# Side-chain substitutions in a nanobody against mannosyltransferase OCH1

The surface that this nanobody covered on mannosyltransferase OCH1, from Enterobacterales, was built from helices and neighbouring loops. It combined a patch of leucines and isoleucines with charged arginine, lysine and glutamate side chains.

Target sequence: MNIPKVIHMVWIGDESRRPDTLINSWRDKNPEWKIKVWGNRELAETRWINHAHINSMKPRSLAGVADMMRYEILLREGGFAVDADTCCIRPLADWLFDSQVCVAWENEIIRPGVLANGYLAAEPEAALISEVILTIKNKPSVVDNLPWITTGPKTLTDTVNRLNYANITRWPSHYFIPHHFTGTKYLGNGNIFAYQLWGSTRDINDQLADIAL

Starting nanobody: QVQLVESGGGLVQAGGSLRLSCAASGFTSRFQVMAWFRRAPGKEREFVAAIDWDDGSTYYTDSVKGRFTISRDHAKNTVSLQMNSLRPEDTAVYYCARTVIFISIVSEESYRYWGQGTRVTVSA

Computed backbone of the complex, before any changes:
Amino acid sequence: MNIPKVIHMVWIGDESRRPDTLINSWRDKNPEWKIKVWGNRELAETRWINHAHINSMKPRSLAGVADMMRYEILLREGGFAVDADTCCIRPLADWLFDSQVCVAWENEIIRPGVLANGYLAAEPEAALISEVILTIKNKPSVVDNLPWITTGPKTLTDTVNRLNYANITRWPSHYFIPHHFTGTKYLGNGNIFAYQLWGSTRDINDQLADIAL
Amino acid sequence: QVQLVESGGGLVQAGGSLRLSCAASGFTSRFQVMAWFRRAPGKEREFVAAIDWDDGSTYYTDSVKGRFTISRDHAKNTVSLQMNSLRPEDTAVYYCARTVIFISIVSEESYRYWGQGTRVTVSA
């Protein structure tokens, strides 16, 4: 396996509200994995490829900033990037990481064909990740539409489709997203490794630190 | 398979010149910062120079400013270090290094990939 055993999370903005209980769920279930949390210091001090778009997105959406950070973190480090508003309930299995890039479907019932960039794993310098970063860099603006379109799942999905990218595993959504923000449940065959709380979409980011597990 | 291969090292008199080259192969990303580090006998590896592949920005340690020039060749995917007015204290093994993003361009921890090194000896 060429994907490093490091889990990356981004939490920027009010770090006093960081959801440490959720973050620790990943650490507790996966003791062999390194956990790296990228915060305000790392955002400010890292020379980002997309620094211009990151700057324009900051007043609009920290979730969109996190999208761009996530791609560049994976480009450099490889590993498994997950949203910080997720809870791991089962140890990650090695067989999940069998391609250069591995990613979850968002929901095959409600939003068929859309990939969720909130669960994205890659080898360092994977060509797909490089192409997503370049696609964003070449946009005149990332603030002319909603972040899920300009930096998030739609940009990822469109890039995968445009390239007809071959070295990719697409996980059933129920592995990581058994509950969609629309209320739709898809539990599949019962292989569920994590679930997402949809902090930004549900406007509950400031409540995540208070969640007891 | 990704690889960085240095060349151009050798023996030179003080005051002379050498040109080092580093060929990068197997990398799929064109987002790169490439750098030269050096290790003198008995010392820790230290930053020499770097170039951002995209905008061409260059960075130098103070002891080489005005004497060394880092440059890139997009067609060959190579970085070069032109070393002029060489001094005995420039004697070292020179290493090529590469990263895509970084916190500190002078820190060797910022660089993910390294070459095997090429020896430069500057005689008095």

All structures and binding changes here were computed predictions, and none was measured. Numbering runs sequentially along each chain rather than following an antibody scheme, and residues belong to the nanobody unless marked as the target's. Each mutant was made from, and compared with, the working design, meaning the best one so far.

1. S110E replaced a CDR3 serine whose backbone hydrogen-bonded to target Arg76. Predicted binding improved, and the substitution was kept. Glu110 formed a salt bridge with that arginine, which probably outweighed the hydrogen bonds to it lost by Thr99, Glu109 and Arg112.

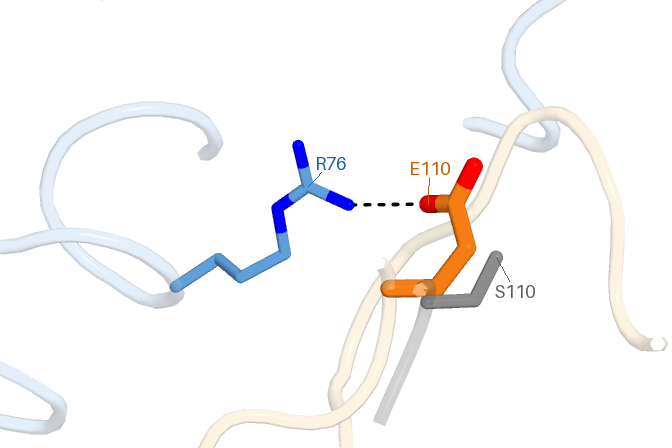
S110E beside target Arg76, with the old side chain gray, the new one orange and the target residue blue. Throughout, dashed lines are the polar contacts of just the one model drawn; the description keeps to bonds found in a majority of the models.

2. S29R changed a CDR1 serine that touched target Glu125 and hydrogen-bonded to target Ser130. It produced a loss in modelled binding, so Ser29 stayed. Arg29 found no lasting partner, while the Thr28 hydrogen bond to target Glu125 and the Asp54 salt bridge to target Lys137 disappeared. A long, charged side chain apparently fitted poorly here.

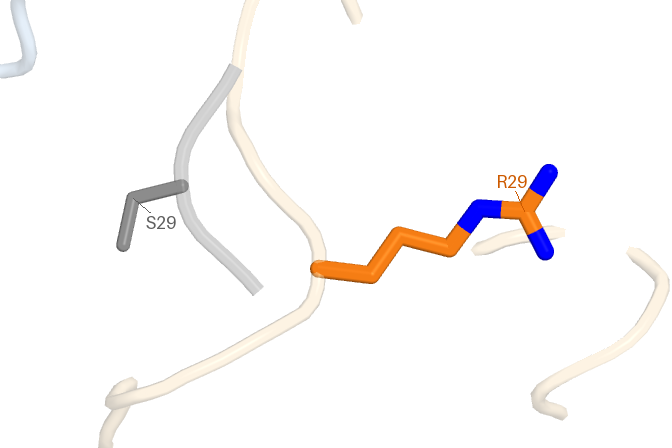
S29R, with the previous binder superimposed on the mutant.

3. V100E altered a CDR3 valine resting against target Leu75 and Arg76. It sharply reduced predicted binding and was dropped. The mutant could not be placed reliably on the target, plausibly because a charge was costly to bury beside leucine.

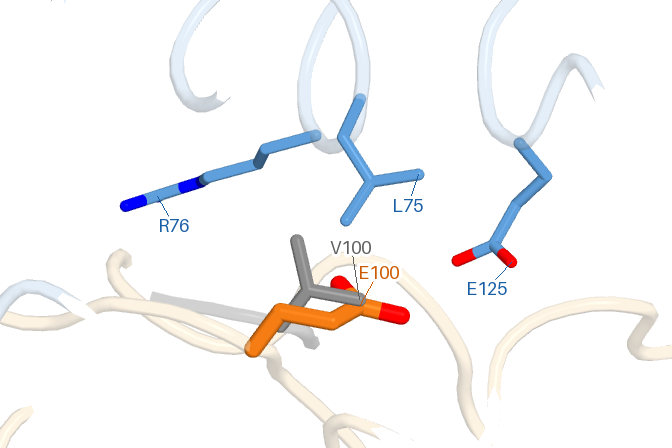
V100E with target Leu75, Arg76 and Glu125.

4. D54Q+F102Y changed CDR2 Asp54, salt-bridged to target Lys137, and CDR3 Phe102, which lay against target Arg47 and shared a backbone hydrogen bond with it. The nanobody was expected to bind more tightly, and both substitutions were carried forward. Gln54 hydrogen-bonded to the lysine, while Tyr102 preserved both interactions with the arginine. These contacts did not explain the gain, and neither substitution could be credited alone.

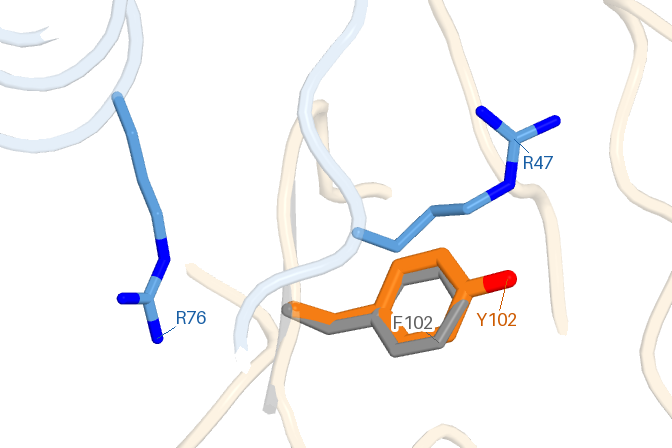
F102Y with target Arg47 and Arg76.

5. F31L+I101G replaced CDR1 Phe31, which touched target Ile49, Ile133 and Leu134, and CDR3 Ile101, nestled among target Thr46, Trp48, Ile49, Glu72 and Arg76. The mutant was predicted to bind far more loosely and was set aside. No dependable binding arrangement emerged. Removing the isoleucine side chain probably emptied a pocket, although F31L may have contributed.

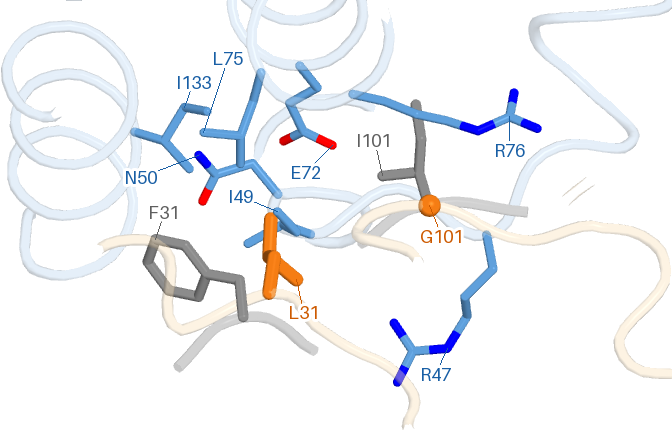
F31L+I101G overlaid on the earlier complex, with target Arg47, Ile49, Glu72, Leu75, Arg76 and Ile133.

6. F31L+T99E paired the same change at the hydrophobic patch with one at CDR3 Thr99, which only grazed target Arg76. Computed binding deteriorated, and neither was kept. Leu31 still reached the patch, and Glu99 formed a salt bridge with target Arg76. However, Arg112 now sat near that like charge, Gln54 lost its hydrogen bond, and Phe27 and Ile103 lost contacts, which together may have outweighed the new bridge.

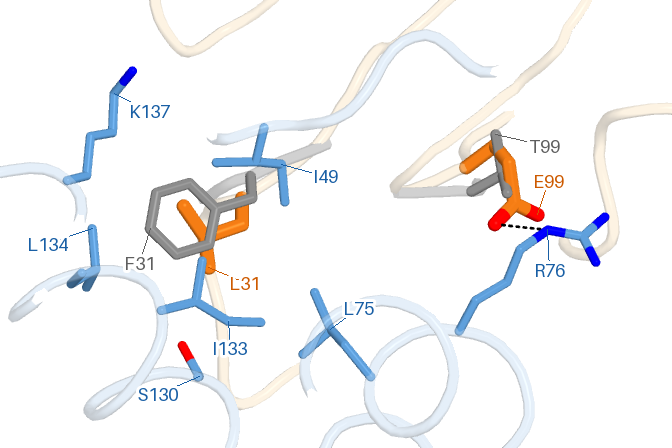
F31L+T99E with target Ile49, Leu75, Arg76, Ser130, Ile133, Leu134 and Lys137.

7. V100I+R112K enlarged the valine beside target Leu75 and Arg76 and replaced a CDR3 arginine touching target Pro124. The pair produced a predicted loss in binding and was discarded. Ile100 additionally reached target Ile49, while Lys112 bridged to target Glu77 but approached the positive target Arg76. Charge repulsion or crowding at position 100 could have been responsible.

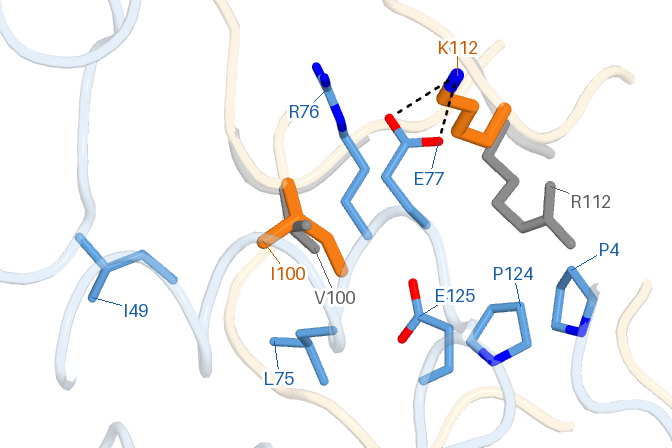
V100I+R112K with target Ile49, Leu75, Arg76, Glu77 and Pro124.

8. R98G removed a CDR3 side chain that formed a salt bridge with target Glu125. It greatly reduced modelled binding, so Arg98 stayed. The nanobody's placement became uncertain, suggesting that the charge pair anchored it, though glycine may also have loosened the loop.

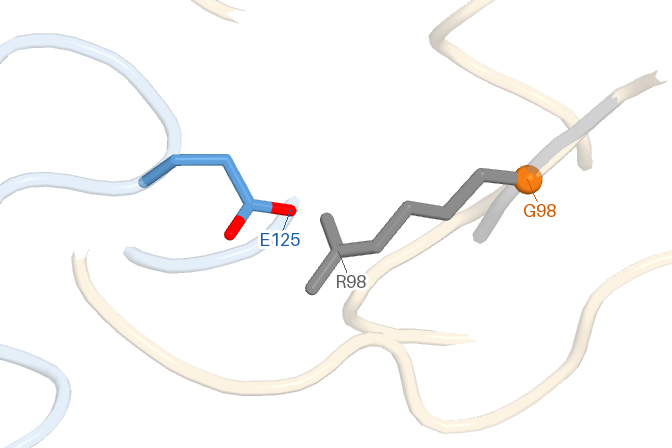
R98G overlaid on the earlier complex, with target Glu125.

9. S29F+I101G changed Ser29, by then only brushing target Glu125 and Ser130, and the isoleucine lodged between the target's Thr46–Ile49 loop and Arg76 helix. The nanobody was expected to bind much more weakly, and the pair was rejected. No trustworthy complex was obtained. I101G was again a plausible cause, but its effect was not isolated.

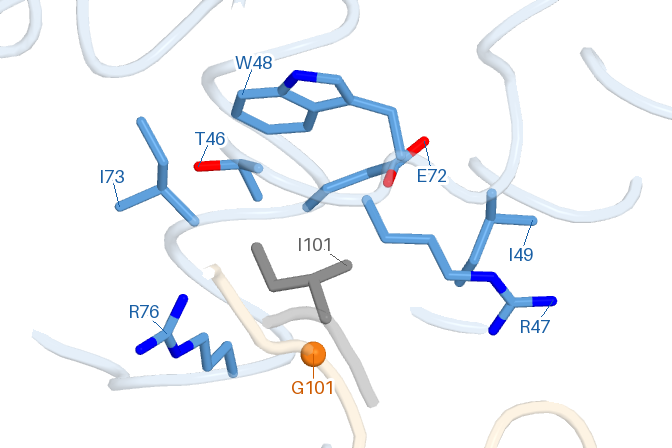
I101G with target Thr46, Arg47, Trp48, Ile49, Glu72, Ile73 and Arg76.

10. F27H exchanged a CDR1 phenylalanine lying against target Glu125. Predicted binding was far weaker than the working design's, so Phe27 stayed. His27 hydrogen-bonded to that glutamate's backbone and touched target Ala127, which Thr28 no longer reached, while Ser29 gained a backbone hydrogen bond. The contacts did not explain so large a loss; perhaps phenylalanine supported the shape of CDR1.

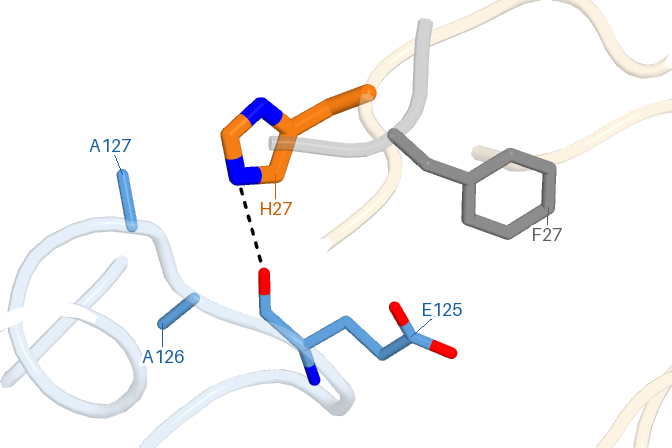
F27H with target Glu125, Ala126 and Ala127.

11. D52Q neutralized a CDR2 aspartate salt-bridged to target Arg47. Computed binding remained comparable, and Asp52 was retained. Gln52 made no persistent contact, and Gln54 lost its hydrogen bond to target Lys137. The bridge seemed dispensable, possibly because Asp55 also paired with the same arginine.

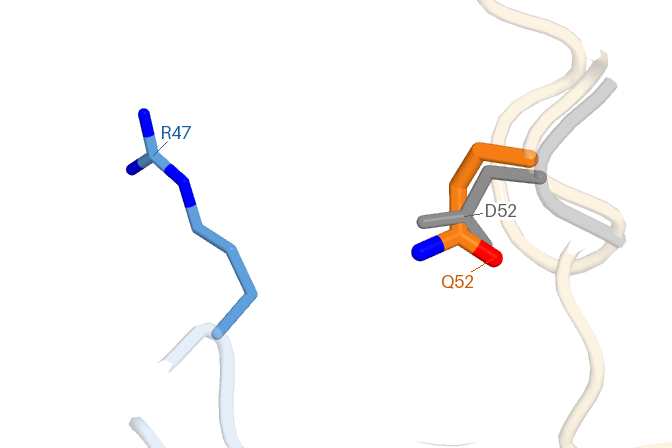
D52Q with target Arg47.

12. S29H replaced the serine that sat at the edge of contact with target Glu125 and Ser130. It produced a gain in predicted binding and joined the working design. His29 settled against target Leu75 and Ser130 and hydrogen-bonded to target Glu125, while Ile101 gained contact with target Arg47. The compact polar ring probably filled space that serine left open and arginine had not suited.

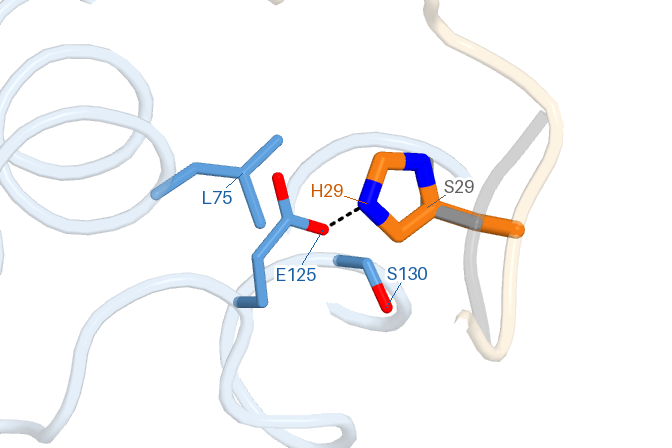
S29H with target Leu75, Glu125 and Ser130.

13. R98K+Y102L changed the arginine paired with target Glu125 and the tyrosine lying along target Arg47. The pair strongly reduced modelled binding and was dropped. Both new residues preserved those interactions, but Phe27, Thr28 and Phe31 lost contact with target Glu125, Ala127 and Lys137, respectively. Either substitution may have shifted how CDR1 was seated.

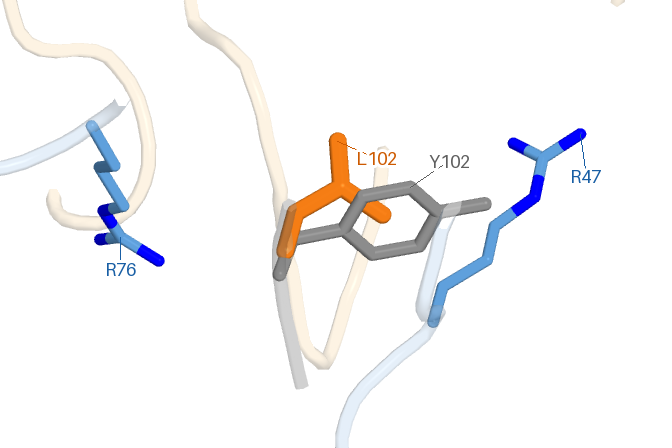
Y102L with target Arg47 and Arg76.

14. V100R+I101G altered the adjacent hydrophobic residues that together covered target Leu75, Arg76 and the Thr46–Ile49 loop. The nanobody was expected to bind far more loosely, and neither change was adopted. Its position on the target was unresolved. Lost packing and a positive charge beside target Arg76 were both plausible causes.

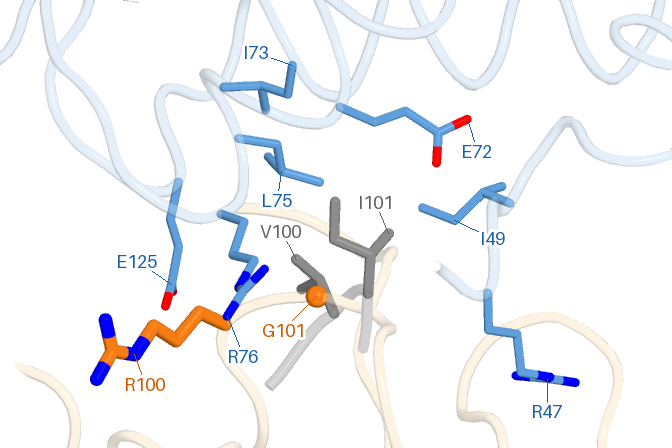
V100R+I101G with target Arg47, Ile49, Glu72, Leu75, Arg76 and Glu125.

15. Y102A removed the ring resting on target Arg47. The mutant was predicted to bind less tightly, so Tyr102 stayed. Ala102 kept the backbone hydrogen bond but not the packing, and Asp55 lost its salt bridge to that arginine, although CDR1 gained contacts. The ring may have held the arginine in position.

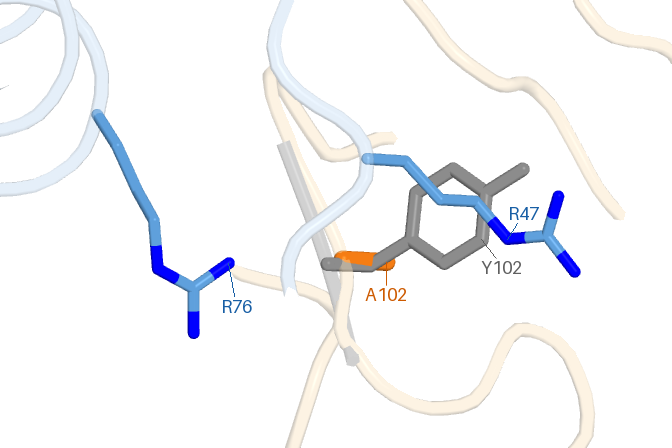
Y102A with target Arg47 and Arg76.

The best design overall was mutant 12, carrying S29H+D54Q+F102Y+S110E, with far better predicted binding than the starting nanobody.

Final nanobody: QVQLVESGGGLVQAGGSLRLSCAASGFTHRFQVMAWFRRAPGKEREFVAAIDWQDGSTYYTDSVKGRFTISRDHAKNTVSLQMNSLRPEDTAVYYCARTVIYISIVSEEEYRYWGQGTRVTVSA

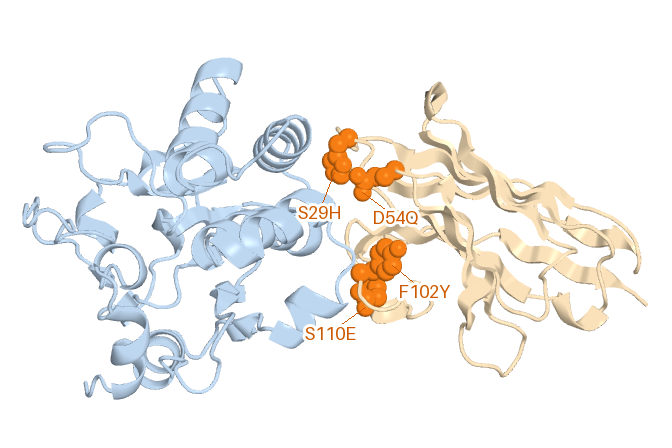
The final complex, with the target pale blue, the nanobody pale orange and the S29H+D54Q+F102Y+S110E side chains as orange spheres.

For this target, the predictions favored a hydrophobic centre: Val100 against target Leu75, Ile101 between loop and helix, and Phe31 near target Ile133 and Leu134, although the last two were changed only in double mutants. Around it, they favored Arg98 opposite target Glu125, an acid at 110 opposite target Arg76, phenylalanine at 27, a compact polar ring at 29, and an aromatic ring at 102 along target Arg47. Position 52 did not need its charge, and glutamine served at 54 alongside Tyr102. They argued against charge at 100, arginine at 29, histidine at 27, and stripping the side chains from 98, 102 and probably 101.